Researcher: The target is structural protein P5 from Enterobacterales: MIKISRGIRNNNPGNIEYNEANYWKGQLPHDKSIEKRFCRFESSEYGIRALFALLRTYQRRYSLQTVSQLISRWAPSNENQTSDYINDVAKALNVSPNTFINLENKSILIKLAKSIIKHENGTQPYDDETFERAWNLL

The starting nanobody, numbered sequentially rather than by an antibody scheme, is: QVQLQESGGGLVQAGGSLRLSCTTSGFTSSILAVSWFRQAPGEEREFVGRIVLRNGITRYADSVKGRFTISRDNAKNTFYLQMNSLKTEDTAVYYCAAHTLEGMGPYWGQGTQVTVSS

Predicted starting complex, target first:
């Protein structure tokens, strides 16, 4: 029914939740009249960049090394839907859910981000140049 | 060891001014931004303002805009919250917070009490 998902409208295709205690480069000021729950970014490149940065922070700070670990942190397990999400992402990366992946690798990070974006929004509408610009903003 | 120490709190009459300091030490990673928060008894912690270190840009909560100013002293690793035209509603424990990673919670100071009497 809706042609443009909430995450795409917010320039936040990873649906990163707003938290007043957090800081994100390129984040617009929070405005509950526009979006109560999720961050808004100044452009899609910054929103994708934020997704990259968050995933790498999860790996660097919490030593989350596998698709299963990363997606479980991203979408806390509360139903069977998280298991399907993990499997979809692992399939997209052509790894098992428990294979160690290195998010310092550009190709791996972009593939992971694309899969998350597709799951969160139902579609992955961004071209490769947009991901390149987001990577260069890191 | 990472530490943030707030100082400069105290009792002040409404309409008065107070300057809080936040001294940072022990950080091995670059600080990206410093924020001030406050918490009144029985209330949730409230964002007051933030300074982004890379470009010096500041942002403030609507409730304090025009009255509070954040600044820094690079030589001393110290950040300031200048509070002018204080109101009794500004009574709270004030916390500084240092952000070193995007998307992660900050390091917090212990807080300093500000009490504004009418």

Modeller: All structures and binding effects here are computed, not measured, and may be mistaken.

Researcher: What happens with Gly103 to Ala and Pro106 to Tyr, both in the binder's CDR3?

Modeller: Gly103 shares a backbone hydrogen bond with the target's Tyr23, and Pro106 rests against its Ala21. The pair is predicted to be deleterious, and no reliable pose emerges. Added bulk may crowd the loop, but neither substitution can be blamed individually.

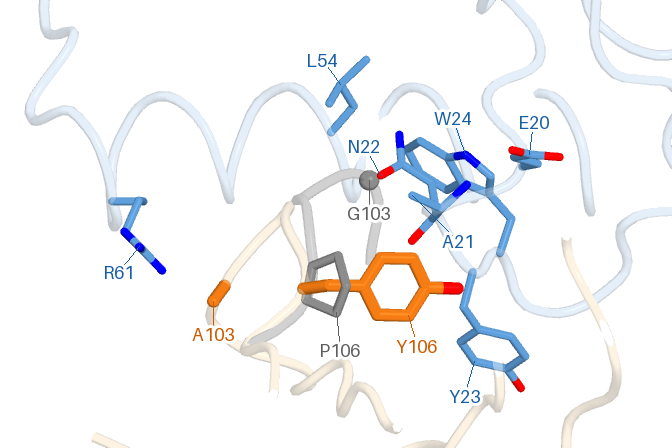
Gly103 to Ala and Pro106 to Tyr are overlaid on the earlier pose near target Ala21 and Tyr23, with old side chains gray, new ones orange and target residues blue. These views use one predicted model apiece and draw its polar contacts as dashes; the text goes by what most predictions agree on, which may be fewer bonds.

Researcher: What about Gly105 to Asp in the same loop?

Modeller: Gly105 only grazes the target's Asn22. Predicted binding is improved, and this variant becomes the incumbent. Asp105 touches Asn22 just as lightly, but the binder's His99 now packs against that residue. The benefit may be indirect, with the loop steadied by losing a flexible glycine.

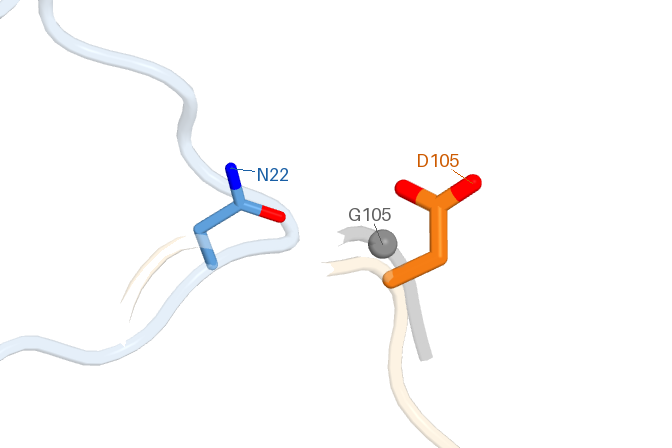
Gly105 to Asp is shown beside target Asn22.

Researcher: And Val34 to Ile in CDR1, together with Gly103 to Asp?

Modeller: Val34 has no lasting target contact, while the Gly103 backbone hydrogen-bonds to the target's Asn22 and Tyr23. The variant ranks better, so both substitutions are carried forward. Ile34 still makes no steady contact, and Asp103 brushes target Thr57 and Arg61.

The pose shifts: binder Leu32 meets target Lys25, and binder Arg50 and Arg59 form salt bridges with target Glu20. Binder Glu102 gives up its contacts with target Tyr23, Trp24 and Lys25. The new charge pairs may outweigh those losses, though the two substitutions' contributions cannot be separated.

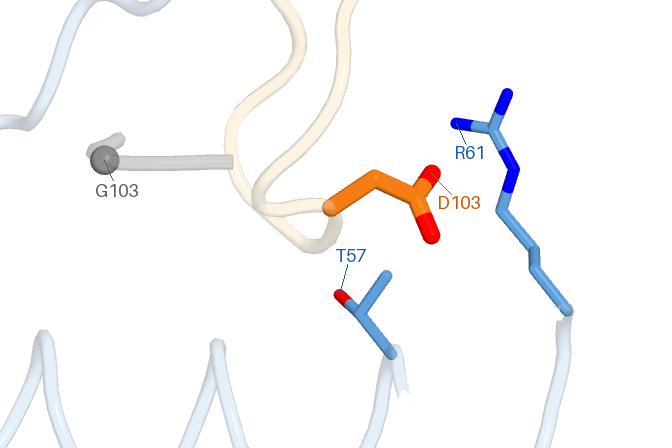
Gly103 to Asp is shown near target Thr57 and Arg61, with the old binder overlaid on the new pose.

Researcher: How does Leu101 to Glu in CDR3 fare?

Modeller: Leu101 lies against the target's Leu138, and its backbone hydrogen-bonds to target Arg49. Predicted binding is reduced. Glu101 keeps that bond and forms a salt bridge with target Lys25, but leaves Leu138, while binder Pro106 and Trp108 lose target Ala21. The charge pair seems not to repay the lost packing.

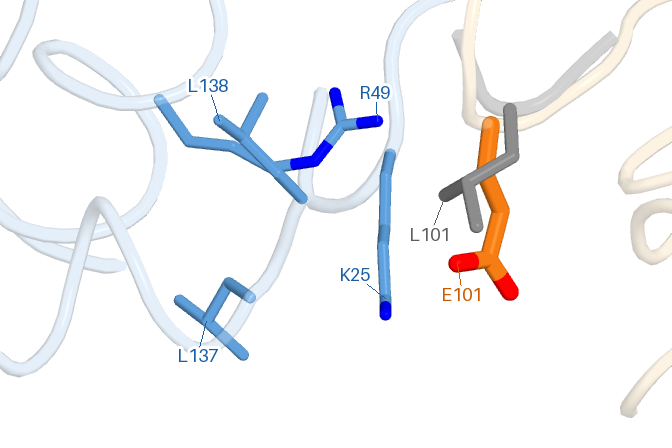
Leu101 to Glu is shown among target Lys25, Arg49 and Leu138.

Researcher: What does Arg50 to Asn in CDR2 do?

Modeller: Arg50 holds the target's Glu20 through a salt bridge and a hydrogen bond to its backbone, and also leans on target Tyr23. Predicted binding is much weaker, with no dependable pose. Asparagine lacks the charge and is probably too short to span those partners.

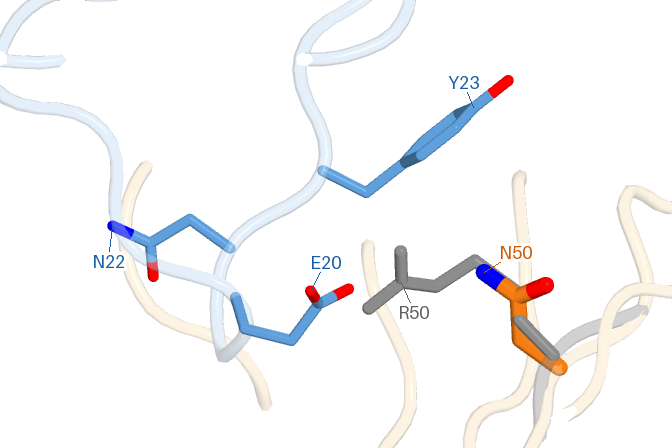
Arg50 to Asn is overlaid on the earlier pose near target Glu20 and Tyr23.

Researcher: And Val52 to Met, also in CDR2?

Modeller: Val52 sits against the target's Tyr23. This variant ranks far worse and cannot be placed with confidence. A compact, branched side chain may fit beside the ring better than a long, flexible one, even though both are hydrophobic.

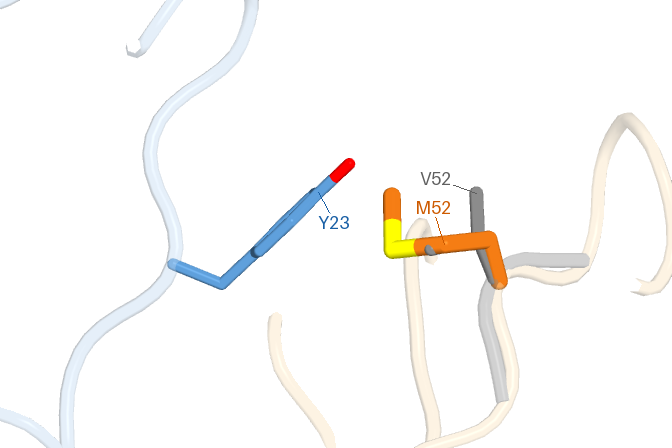
Val52 to Met is overlaid on the earlier pose beside target Tyr23.

Researcher: What about Asp103 to Ser in the binder?

Modeller: Asp103 has only glancing contact with the target's Thr57 and Arg61. The substitution is predicted to be strongly deleterious, and the pose is uncertain. Such light contacts do not explain so large an effect, although a negative charge near Arg61 may help at a distance.

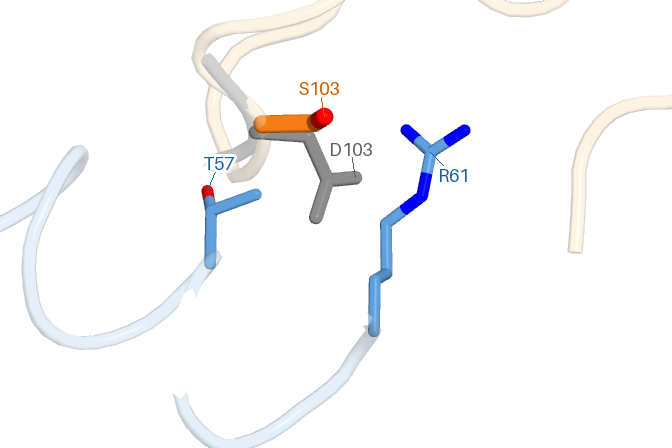
Asp103 to Ser is overlaid on the earlier pose near target Thr57 and Arg61.

Researcher: And its neighbour, Glu102 to Trp?

Modeller: In the incumbent, Glu102 forms a salt bridge with the target's Arg60. Predicted binding is sharply reduced, and no convincing pose appears. A bulky, uncharged ring may be a poor match for this basic part of the target.

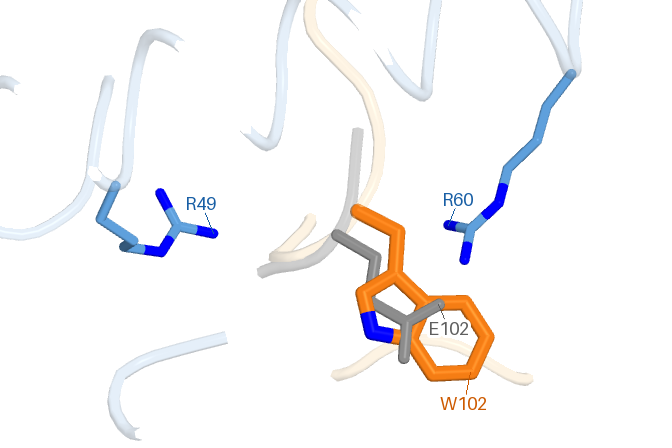
Glu102 to Trp is shown with target Arg49 and Arg60.

Researcher: What does Pro106 to Tyr do by itself?

Modeller: Binder Pro106 still rests on the target's Ala21. The variant ranks far worse, without a trustworthy pose. Proline restricts the backbone and takes up little room, so tyrosine may both loosen CDR3 and crowd the contact.

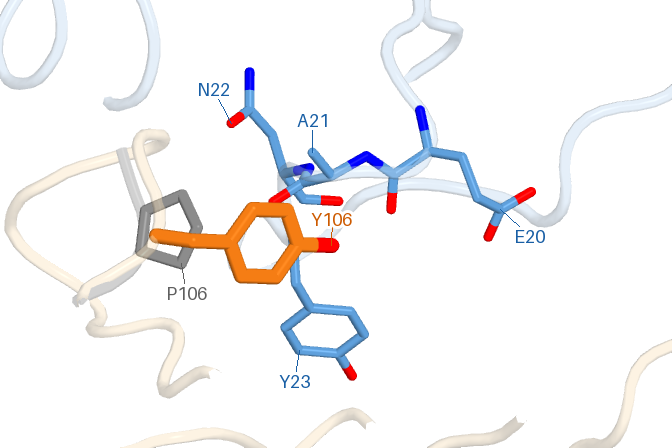
Pro106 to Tyr is overlaid on the earlier pose near target Ala21 and Asn22.

Researcher: How about Arg59 to Asn in CDR2?

Modeller: Arg59 makes a salt bridge with the target's Glu20. The substitution is predicted to be beneficial and joins the incumbent. Asn59 packs against target Pro29, and new salt bridges link binder Arg54 to target Glu42 and binder Asp105 to target Arg61.

Meanwhile, binder Arg50 and Glu102 lose their salt bridges to target Glu20 and Arg60, and binder Leu101 leaves target Leu138. The gain plausibly comes from this wider rearrangement, which suggests that those earlier bridges are dispensable.

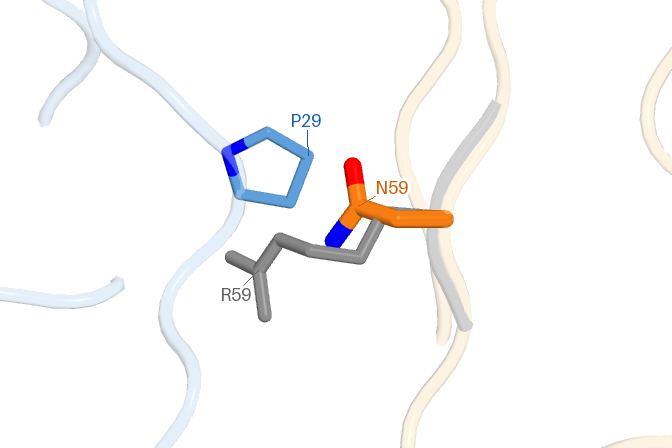
Arg59 to Asn is shown beside target Pro29, with the old binder overlaid on the new pose.

Researcher: What happens with Ala33 to Lys in CDR1?

Modeller: Ala33 touches the target's Tyr23. Predicted binding is far weaker, and the binder has no well-defined placement. A space suited to a methyl group probably cannot take a long, charged side chain.

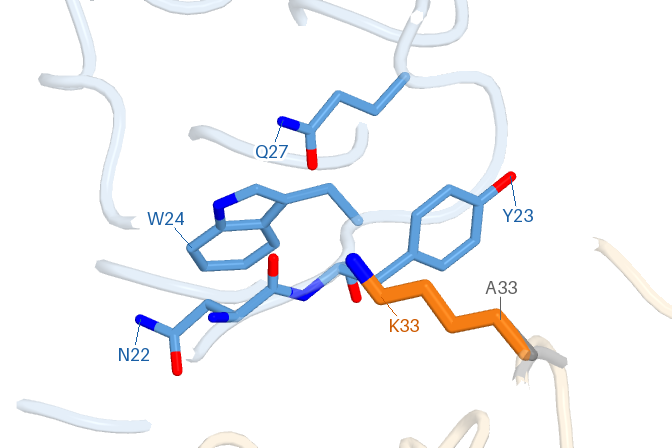
Ala33 to Lys is overlaid on the earlier pose near target Tyr23 and Trp24.

Researcher: How does Leu101 to Glu behave in this incumbent?

Modeller: Binder Leu101 now has just its backbone hydrogen bond to the target's Arg49. The variant ranks worse. Glu101 loses that bond while packing and pairing with target Lys25, and binder Asp103 gains a salt bridge to target Arg61. Stripping water from charged groups is costly, which may be why extra salt bridges again bring no benefit.

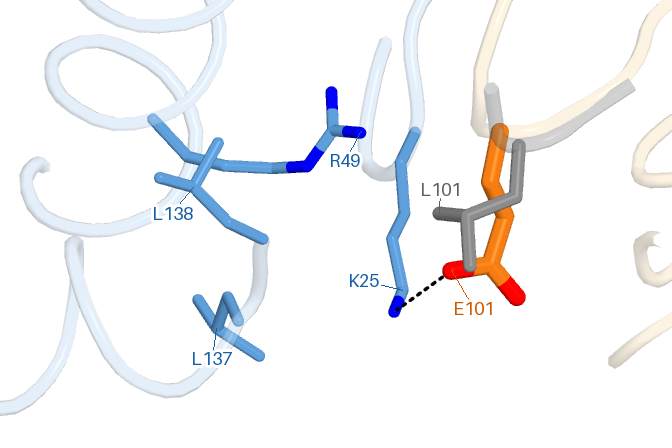
Leu101 to Glu is shown with target Lys25 and Arg49.

Researcher: And Met104 to Leu in CDR3?

Modeller: Met104 nestles against the target's Trp24, Leu54 and Thr57. Predicted binding is essentially unchanged, so the incumbent keeps methionine. Leu104 retains Trp24 and Thr57 but not Leu54, suggesting that a similar hydrophobic side chain can do most of the same work.

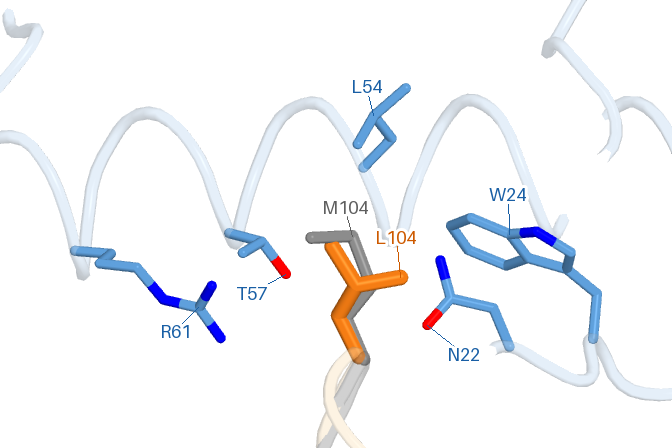
Met104 to Leu is shown among target Trp24, Leu54 and Thr57.

Researcher: What about Arg50 to Tyr in the binder?

Modeller: Arg50 still hydrogen-bonds to the backbone of target Glu20 and lies against target Tyr23. Tyrosine is predicted to be strongly deleterious. It keeps the Tyr23 contact but not the hydrogen bond, so packing alone appears insufficient here.

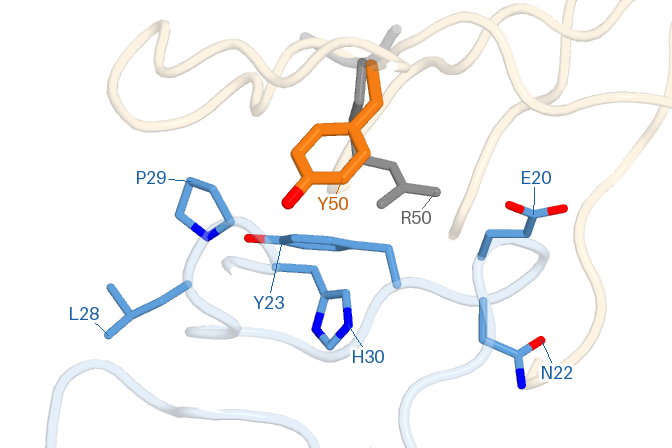
Arg50 to Tyr is shown near target Glu20, Tyr23 and Pro29.

Researcher: And Val52 to Gln with Asn59 to Met, both in CDR2?

Modeller: Val52 contacts the target's Tyr23, and Asn59 its Pro29. Together the substitutions rank far worse. Both contacts persist, and Gln52 even adds a hydrogen bond to Tyr23, so the contacts do not explain the drop. A longer residue at 52 may fit poorly, as with methionine there, but this pair does not isolate it.

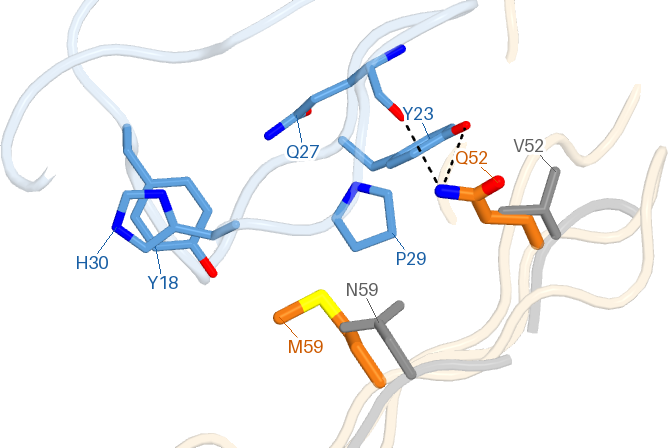
Val52 to Gln and Asn59 to Met are shown with target Tyr23 and Pro29.

Researcher: How does Arg50 to Ile compare with the incumbent?

Modeller: Binder Arg50 spans the target's Glu20 backbone and Tyr23. Predicted binding is reduced. Ile50 still meets Tyr23, but its side chain cannot donate a hydrogen bond, and the binder's framework Phe37 loses target Ala21. Both losses probably loosen the hold on this target loop.

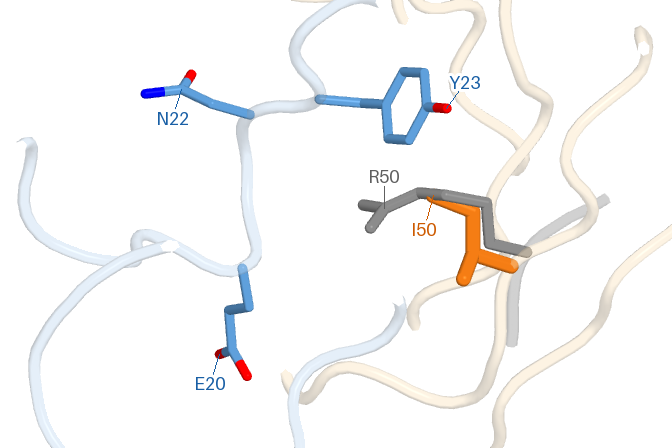
Arg50 to Ile is shown beside target Glu20 and Tyr23.

Researcher: And Arg50 to Glu?

Modeller: The same contacts with target Glu20 and Tyr23 are involved. Predicted binding is much weaker. The binder adopts a different pose, in which Glu50 forms a salt bridge with target Arg73. Repulsion from Glu20, along with the missing hydrogen-bond donor, likely disfavors the previous arrangement.

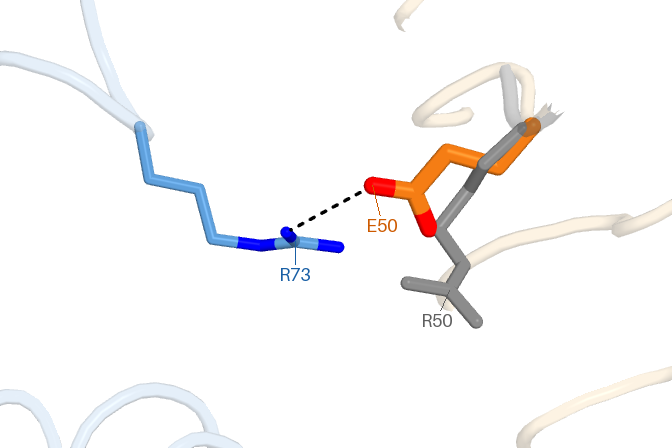
Arg50 to Glu is shown with target Arg73, with the old binder overlaid on the new pose.

Researcher: Which design ranks best overall?

Modeller: The one carrying Val34 to Ile, Arg59 to Asn, Gly103 to Asp and Gly105 to Asp. It ranks far better than the start, with moderate confidence in its predicted interface. Its sequence is: QVQLQESGGGLVQAGGSLRLSCTTSGFTSSILAISWFRQAPGEEREFVGRIVLRNGITNYADSVKGRFTISRDNAKNTFYLQMNSLKTEDTAVYYCAAHTLEDMDPYWGQGTQVTVSS

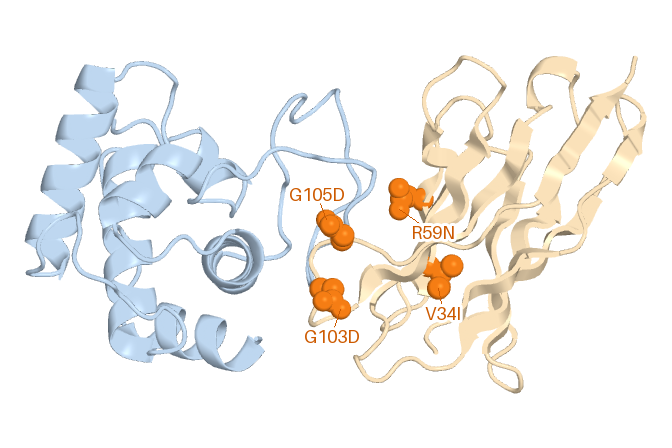
The whole final complex is shown with the target pale blue, the binder pale orange and side chains that differ from the start as orange spheres.

Researcher: What does this target want from a binder?

Modeller: The predictions favor a close fit around the target loop from Glu20 to Lys25. Binder Leu32, Ala33, Arg50, Val52 and His99 surround its Tyr23, while framework Phe37 and Phe47 cover its Glu20. They favor a small residue at binder position 33, compact valine at 52, and arginine at 50, which both packs and reaches the target backbone. Asparagine outranks arginine at 59, beside target Pro29.

In CDR3, they favor leucine at 101, whose backbone bonds to target Arg49, and hydrophobic methionine or leucine at 104 against target Trp24 and Thr57. Aspartates suit 103 and 105, near target Arg61. They argue against replacing binder Arg50, lengthening 33 or 52, putting large aromatics at 102 or 106, and adding glutamate at 101, even though it gains a salt bridge.